A nanobody against a Pseudomonas viridiflava glycosyltransferase

The target was a glycosyltransferase family 2 protein from Pseudomonas viridiflava, possibly just one domain of it. The site was a largely helical surface running into a loop and a strand.

Target sequence: RIEYLHPERPLVSIIITTHDQLAALERCVDSLLSNTSYLNYEVLIVDKASETPEAQAWFAAMGQLGTQKLRIFTLSETGSVATAQNMAAREARGDYLVMLSPHSIIH

Starting nanobody: QVQLVESGGGLVQPGGRLRLSCAASGFISSIRVMQWYRQSPGTERELVAAISIGSGLADYGDSVKGRFTISRDNAKTTVYLEMNSLKPEDTATYYCSAYDGLTRYWGRGTQVTVSS

Here is the predicted structure of the unmutated complex.
């Protein structure tokens, strides 16, 4: 096998947009951060103005990590998915973007 | 209600190593983040390290990056701080903290003294 990119791996920005749906989001993020074999990535989560207290608490807790590996952006209102994705793309540092559903599970 | 108990503090020479433990008990199912803070007399409490309980994702204060490692056990009830290359400036009371997004819980602290 030829691995021309072995010395340098491109940074991938994984963008997740969500409104509430904490159970799905939490499983998705935990599986992603725990199980992804490709290591050179960042996760950007856009909170589209989640309303449930448990979702708001989760975002507050995750924000306390302070890491560049997982960044959280909160919008003031529920907008379109496209608007949230575009905002995250402007903040992304990756060479490639991946739009990931909050319902995805990484094995 | 959550209880946090720190252990592993002590006296060590510069360049030495220590491992701190923080055992969590009580109603811990909602805890999402655990952290180590430290405080020297006359200073404000300083964040040292943080870890996501669910994923293990961690981050560190600038003064300890590369020297300290935070981790959690498989049961996700105990958090560790491996402290390497210790300096006199690391002397402080180290506090464990747990956060569920609404309420922050604190342990009683454990003393670390780095002295020649």
């Amino acid at each position: 096998r030829i691995e021309y990119l072995h010395p340098e791996r491109p940074l991938v920005s994984i963008i997740i947009t969500t409104h509430d749906q904490l159970a799905a989001l939490e499983r998705c993020v935990d599986s992603l951060l725990s199980n992804t074999s490709y290591l050179n990535y960042e996760v950007l989560i856009v909170d589209k103005a989640s309303e449930t207290p448990e979702a708001q608490a989760w975002f507050a807790a995750m924000g306390q990590l302070g890491t560049q590996k997982l960044r959280i952006f909160t919008l003031s209102e529920t907008g379109s998915v496209a608007t949230a994705q575009n905002m995250a793309a402007r903040e992304a540092r990756g060479d490639y973007l991946v739009m990931l559903s909050p319902h995805s599970i990484i094995h | 209600q959550v209880q946090l108990v720190e252990s592993g503090g002590g006296l060590v020479q510069p360049g030495g190593r220590l491992r701190l433990s923080c055992a969590a008990s009580g109603f811990i199912s909602s805890i999402r983040v655990m952290q180590w803070y430290r405080q020297s007399p006359g200073t404000e409490r300083e964040l040292v390290a943080a870890i996501s309980i669910g994923s293990g994702l961690a981050d560190y204060g600038d003064s300890v990056k590369g020297r300290f490692t935070i981790s959690r056990d498989n049961a996700k009830t105990t958090v560790y701080l491996e402290m390497n290359s210790l300096k006199p400036e690391d002397t402080a009371t180290y506090y464990c903290s747990a956060y569920d997004g609404l309420t922050r819980y604190w342990g009683r602290g454990t003393q670390v003294t780095v002295s020649s």

All structures and effects on binding were computed, not measured. Numbering is sequential along each chain and follows no antibody scheme.

At the start, the binder's CDR1 lay against the helices: Arg32 formed a salt bridge with target Glu26 and rested on Trp58, Ala61 and Met62, while Val33 touched target Ala61 and Leu65. CDR2 covered target Leu33, Leu65 and the loop around Thr67, and CDR3 reached target Gln64.

The first round made G54S and S55N in CDR2, where Gly54 grazed target Asp30 and Ser55 rested on target Leu33. The predicted effect was to improve binding, and the variant became the running best. Ser54 found no steady partner and Asn55 stayed on Leu33, so the contacts left the gain unexplained.

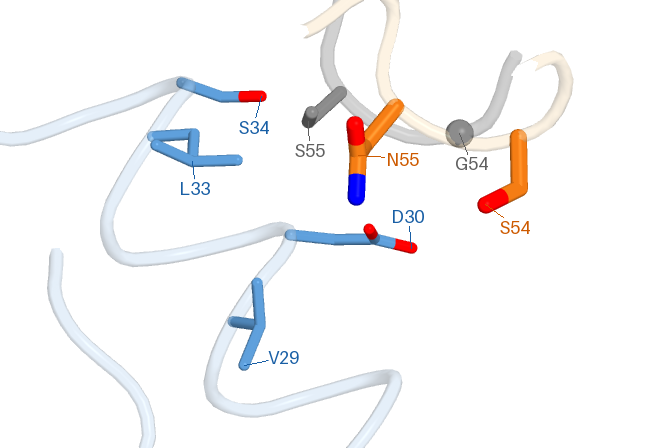
S55N and G54S near target Asp30 and Leu33, with old side chains gray, new ones orange and target residues blue. Each close-up shows one of several predicted models, with close polar atoms joined by dashes; the text follows the consensus of the predictions, so the two can differ.

Next came R32E, L57A and A58K. Arg32 paired with target Glu26, Leu57 nestled among target Leu33, Leu65, Thr67, Lys69 and Leu70, and Ala58 brushed target Thr67. The modelled variant engaged the target far less strongly than the running best did. No reliable pose emerged. An acid facing Glu26 and the loss of leucine packing were both plausible causes.

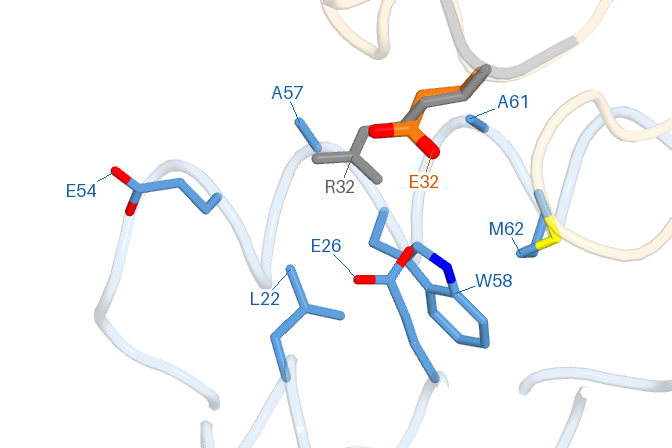
R32E laid onto the earlier pose, near target Glu26, Trp58 and Ala61.

I28T, A58T and R104N followed. Ile28 had no steady contact, Ala58 brushed target Thr67, and Arg104 hydrogen-bonded to target Gln64. In silico, affinity improved over the running best, and all three were carried forward. Thr28 stayed clear, Thr58 made a backbone hydrogen bond with Thr67, and both Asn104 and the binder's Gln35 bonded to Gln64. Amides can both donate and accept, which suits a glutamine partner. The new bonds probably outweighed the losses, which included some packing and Arg32's salt bridge to the target.

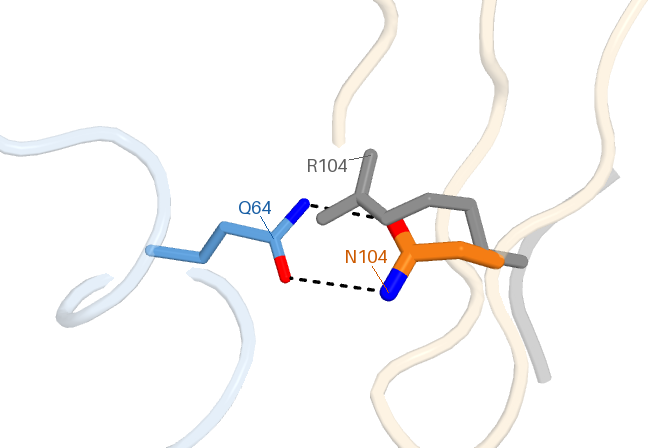
R104N beside target Gln64.

A50G and S54N changed two marginal contacts, Ala50 with target Leu65 and Ser54 with target Glu26 and Asp30. The pair improved predicted binding and joined the running best. Both positions stayed marginal, but Gln35 added a hydrogen bond to the backbone of target Gln64, and Ser52 regained contact with target Met62. Perhaps the binder settled more closely against the helix.

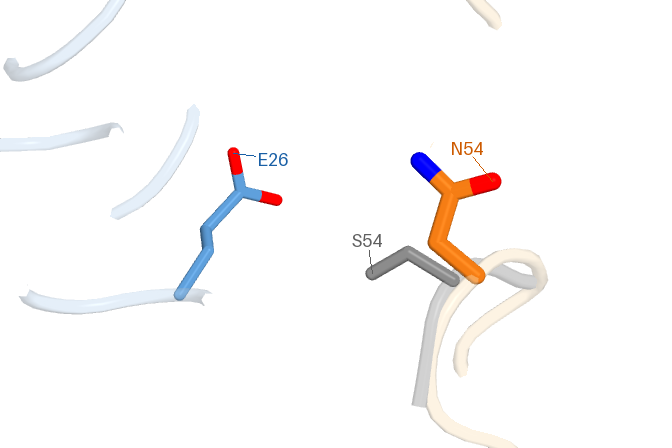
S54N beside target Glu26.

R32V and D59E replaced the arginine lying on target Ala57, Trp58 and Ala61 and the aspartate on target Thr67. This variant was predicted to engage far less strongly than the running best. Val32 touched target Ala60 but missed Trp58, and although Glu59 added target Leu65, the binder's Val33, Ser52 and Asn55 each lost packing. Valine may have been too short to span the arginine's patch.

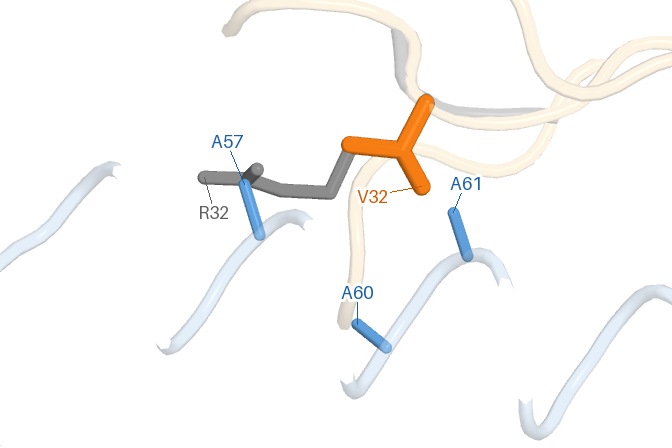
R32V with target Ala57, Ala60 and Ala61, the old binder laid onto the new pose.

G50A, N54G and N55S restored starting residues where Gly50 grazed target Leu65, Asn54 grazed target Glu26 and Asn55 rested on target Leu33. Computed affinity declined sharply relative to the running best. Ser55 hardly reached Leu33, and the backbone hydrogen bonds with target Gln64 and Thr67 disappeared, suggesting that these peripheral residues helped position their neighbours.

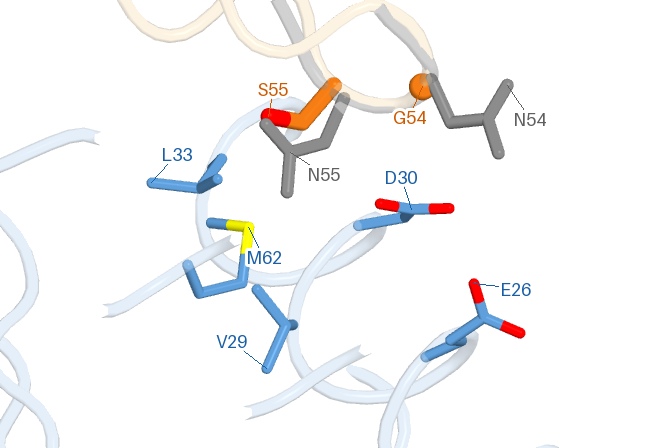
N55S and N54G near target Glu26, Asp30 and Leu33.

The next round combined D59F, Y99R and N104S. Asp59 touched target Thr67, Tyr99 covered target Ala60, Ala61 and Gln64, and Asn104 bonded to that glutamine. The effect was to reduce predicted binding greatly, leaving no trustworthy pose. Arginine probably replaced a ring poorly over the alanines, and serine may have fallen short of Gln64.

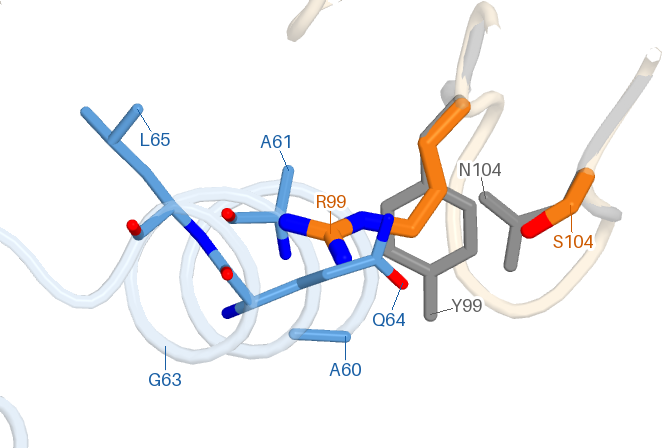
Y99R and N104S laid onto the earlier pose, near target Ala60, Ala61 and Gln64.

D59I and Y99F altered the same aspartate by the target's loop and tyrosine on its helix. The modelled variant held the target far more weakly than the running best did. Ile59 moved to target Leu65, Phe99 kept only target Gln64, and the binder's Arg32 lost packing. Either the hydroxyl or a polar residue at 59 may have helped seat the binder.

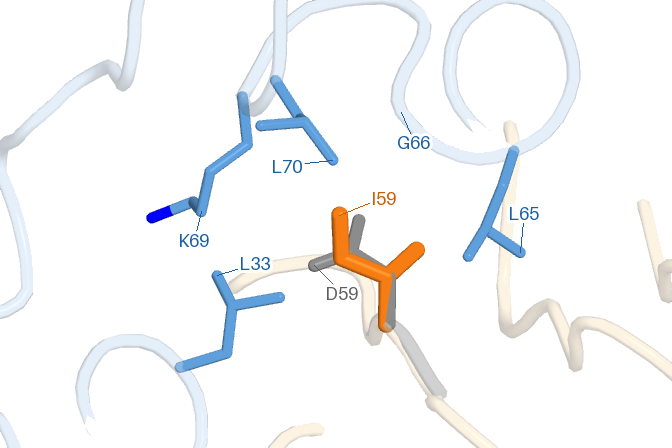
D59I near target Leu65 and Gly66, the old binder laid onto the new pose.

S52A and D59N changed the serine on target Met62 and the aspartate on target Thr67. In silico, affinity was about on par with the running best, which stayed in place. Ala52 still touched Met62, while Asn59 kept Thr67 and hydrogen-bonded to the backbone of target Leu65 and Gly66. Similar size probably made both tolerable, though the extra bonds brought no net gain.

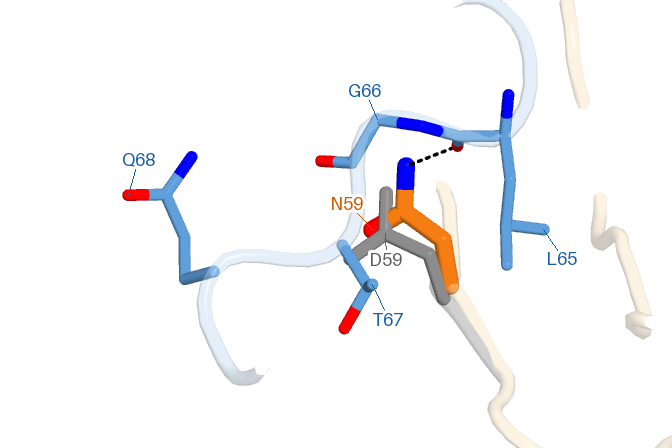
D59N beside target Leu65, Gly66 and Thr67.

Then came G50Q, N54A and T58I. Gly50 and Asn54 skimmed target Leu65 and Glu26 respectively, and Thr58 had its backbone bond with target Thr67. These mutations cut predicted binding heavily, and the binder could not be placed with confidence. Glutamine may have crowded Leu65, but its effect was not isolated.

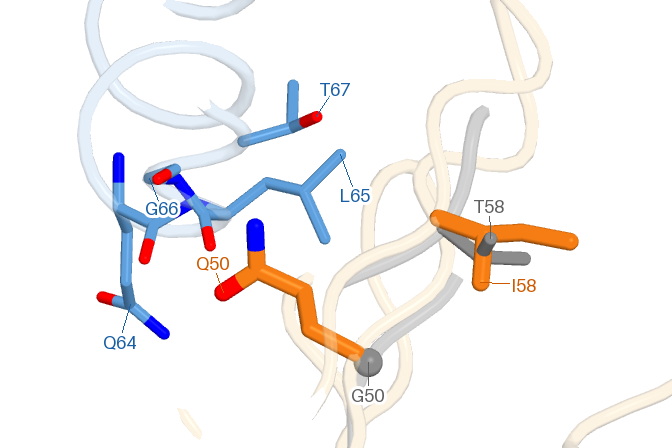
G50Q and T58I laid onto the earlier pose, near target Leu65 and Thr67.

N55R and G101A replaced the asparagine on target Leu33 and a glycine skimming target Ala57, Ala60 and Ala61. Predicted engagement was far weaker than for the running best, with no dependable pose. Both mutations added bulk, possibly where there was little room.

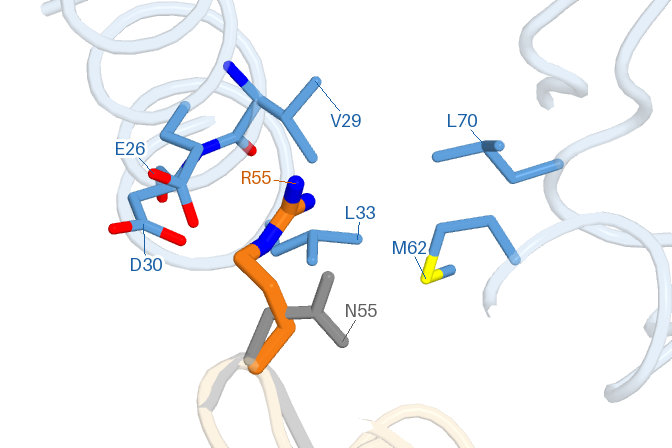
N55R laid onto the earlier pose, near target Asp30 and Leu33.

R32I, Q35W and Y99I changed the arginine and tyrosine lying along the target helix and the glutamine bonded to target Gln64. Computed affinity fell far below the running best. Ile32 kept the arginine's contacts and added target Met62, but Ile99 touched only target Ala61. Trp35 lay against Gln64 without bonding, and the binder's Asn104 lost its bond too. Hydrophobic contact apparently could not replace that polar network.

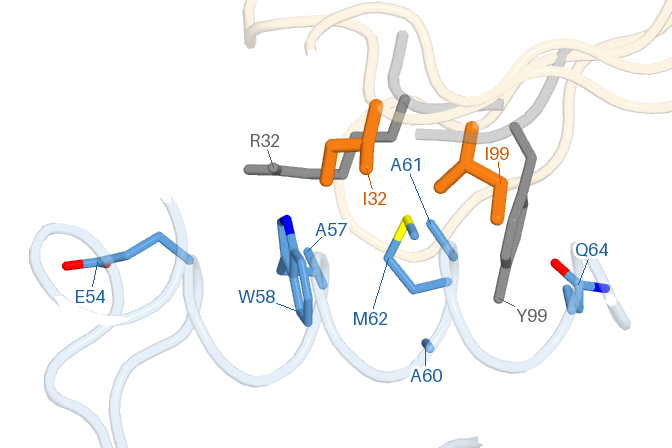
R32I and Y99I near target Trp58, Ala61 and Gln64.

Q35S, G101D and N104R altered both hydrogen-bond partners of target Gln64 and the glycine over the target's alanines. The result was a large reduction in predicted binding and no reliable pose. Arginine had reached Gln64 from position 104 before, so suspicion fell more on shortening Gln35 or pushing a charge against the alanines.

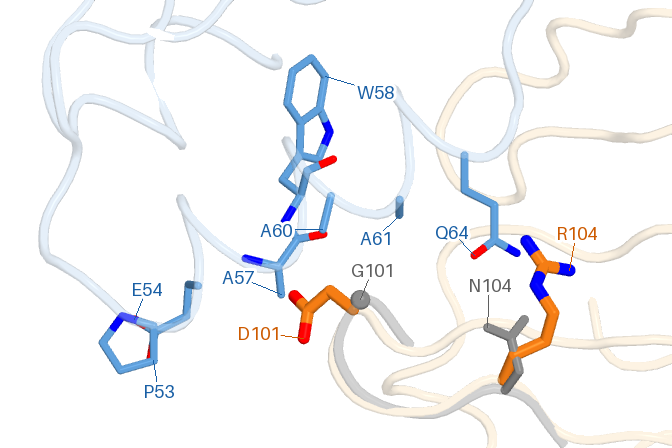
N104R and G101D laid onto the earlier pose, near target Ala57, Ala60 and Gln64.

Q35S was also paired with N55D, changing the glutamine on target Gln64 and the asparagine on target Leu33. The variant was expected to bind far less strongly than the running best, and its placement was uncertain. Serine probably could not reach Gln64, and target Asp30 may have repelled the new acid.

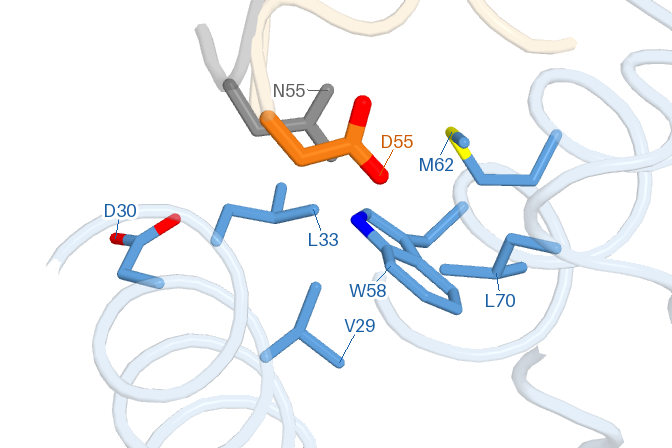
N55D laid onto the earlier pose, near target Asp30 and Leu33.

R32Y and S52W put rings in place of the arginine on target Ala57, Trp58 and Ala61 and the serine on target Met62. In silico, affinity declined relative to the running best. Tyr32 kept the same partners and Trp52 added target Trp58, Ala61 and Leu65, so the contacts did not explain the decline.

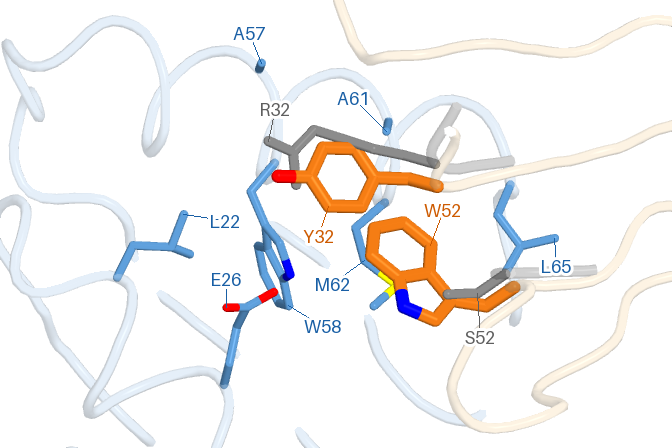
R32Y and S52W near target Trp58, Ala61, Met62 and Leu65.

G50Y and L57W enlarged the glycine near target Leu65 and the leucine among target Leu33, Lys69 and Leu70. The pair greatly reduced predicted binding. There was no convincing pose, perhaps because one or both rings were too large to fit.

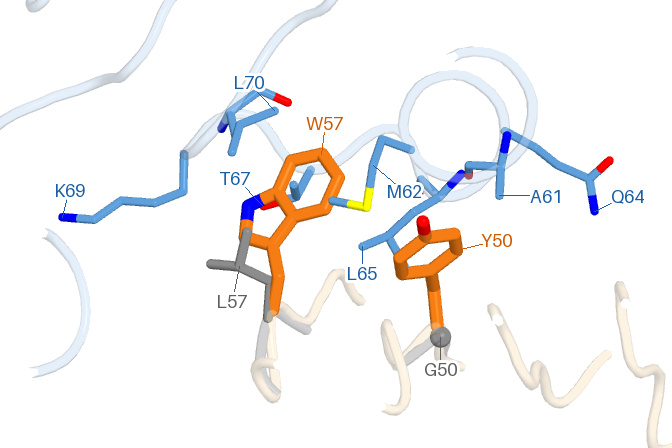
L57W and G50Y laid onto the earlier pose, near target Leu65, Lys69 and Leu70.

S52L and D59L replaced the serine on target Met62 and the aspartate on target Thr67. The modelled variant engaged far less strongly than the running best. Both leucines reached target Leu65, but the binder shifted and its Arg32 came off the helix. The new hydrophobic contacts may have drawn it out of register.

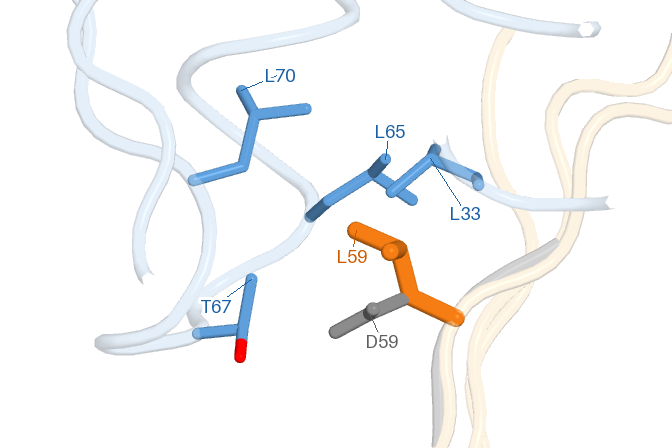
D59L near target Leu33, Leu65 and Thr67, the old binder laid onto the new pose.

S52V and N104R changed the serine on target Met62 and the asparagine bonded to target Gln64. Computed affinity dropped far below the running best, without a credible pose. A branched side chain may have fitted badly at 52, or arginine may have disturbed the amides around Gln64.

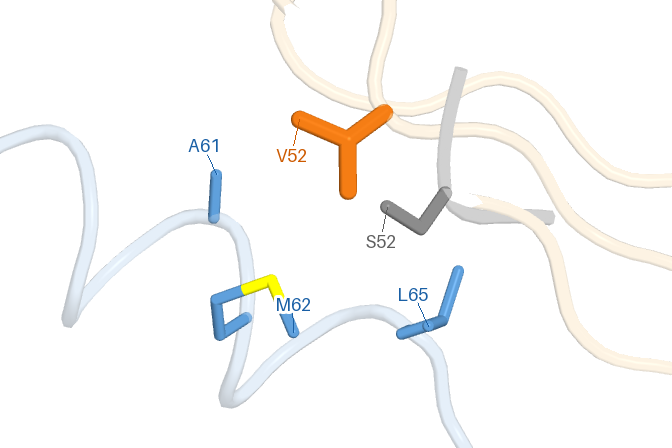
S52V near target Ala61, Met62 and Leu65.

The overall best was therefore the design from the fourth round, carrying I28T, A50G, G54N, S55N, A58T and R104N. It had a confidently modelled interface and was predicted to bind far better than the start.

Final nanobody: QVQLVESGGGLVQPGGRLRLSCAASGFTSSIRVMQWYRQSPGTERELVAGISINNGLTDYGDSVKGRFTISRDNAKTTVYLEMNSLKPEDTATYYCSAYDGLTNYWGRGTQVTVSS

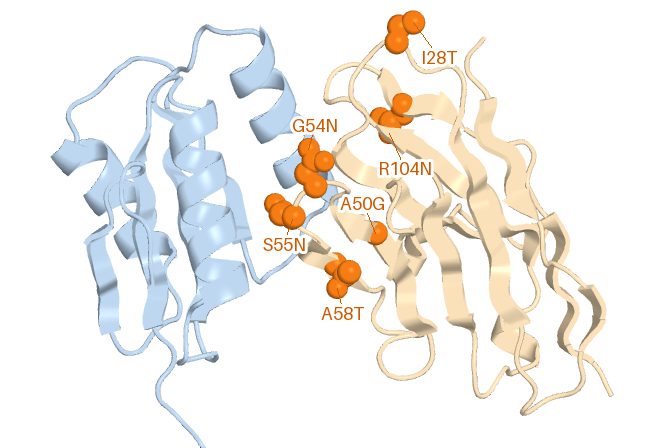
The final complex, with the target pale blue, the binder pale orange and side chains that differ from the start as orange spheres.

Because mutations came in groups, the preferences at single positions remain inferences. The predictions favored amides at binder positions 35 and 104 to hydrogen-bond with target Gln64, and Arg32, Val33 and Tyr99 to cover the helix from target Ala57 to Leu65. The salt bridge to target Glu26 was dispensable. In CDR2 they favored glycine at 50, a small residue at 52 against target Met62, Asn55 and Leu57 on target Leu33, and Thr58 with aspartate or asparagine at 59 along the target's Thr67 loop. They disfavored variants with added bulk at binder positions 50, 52, 57 or 101, hydrophobic residues at 59, acids at 32 or 55, or any tested replacement of Gln35 or Tyr99.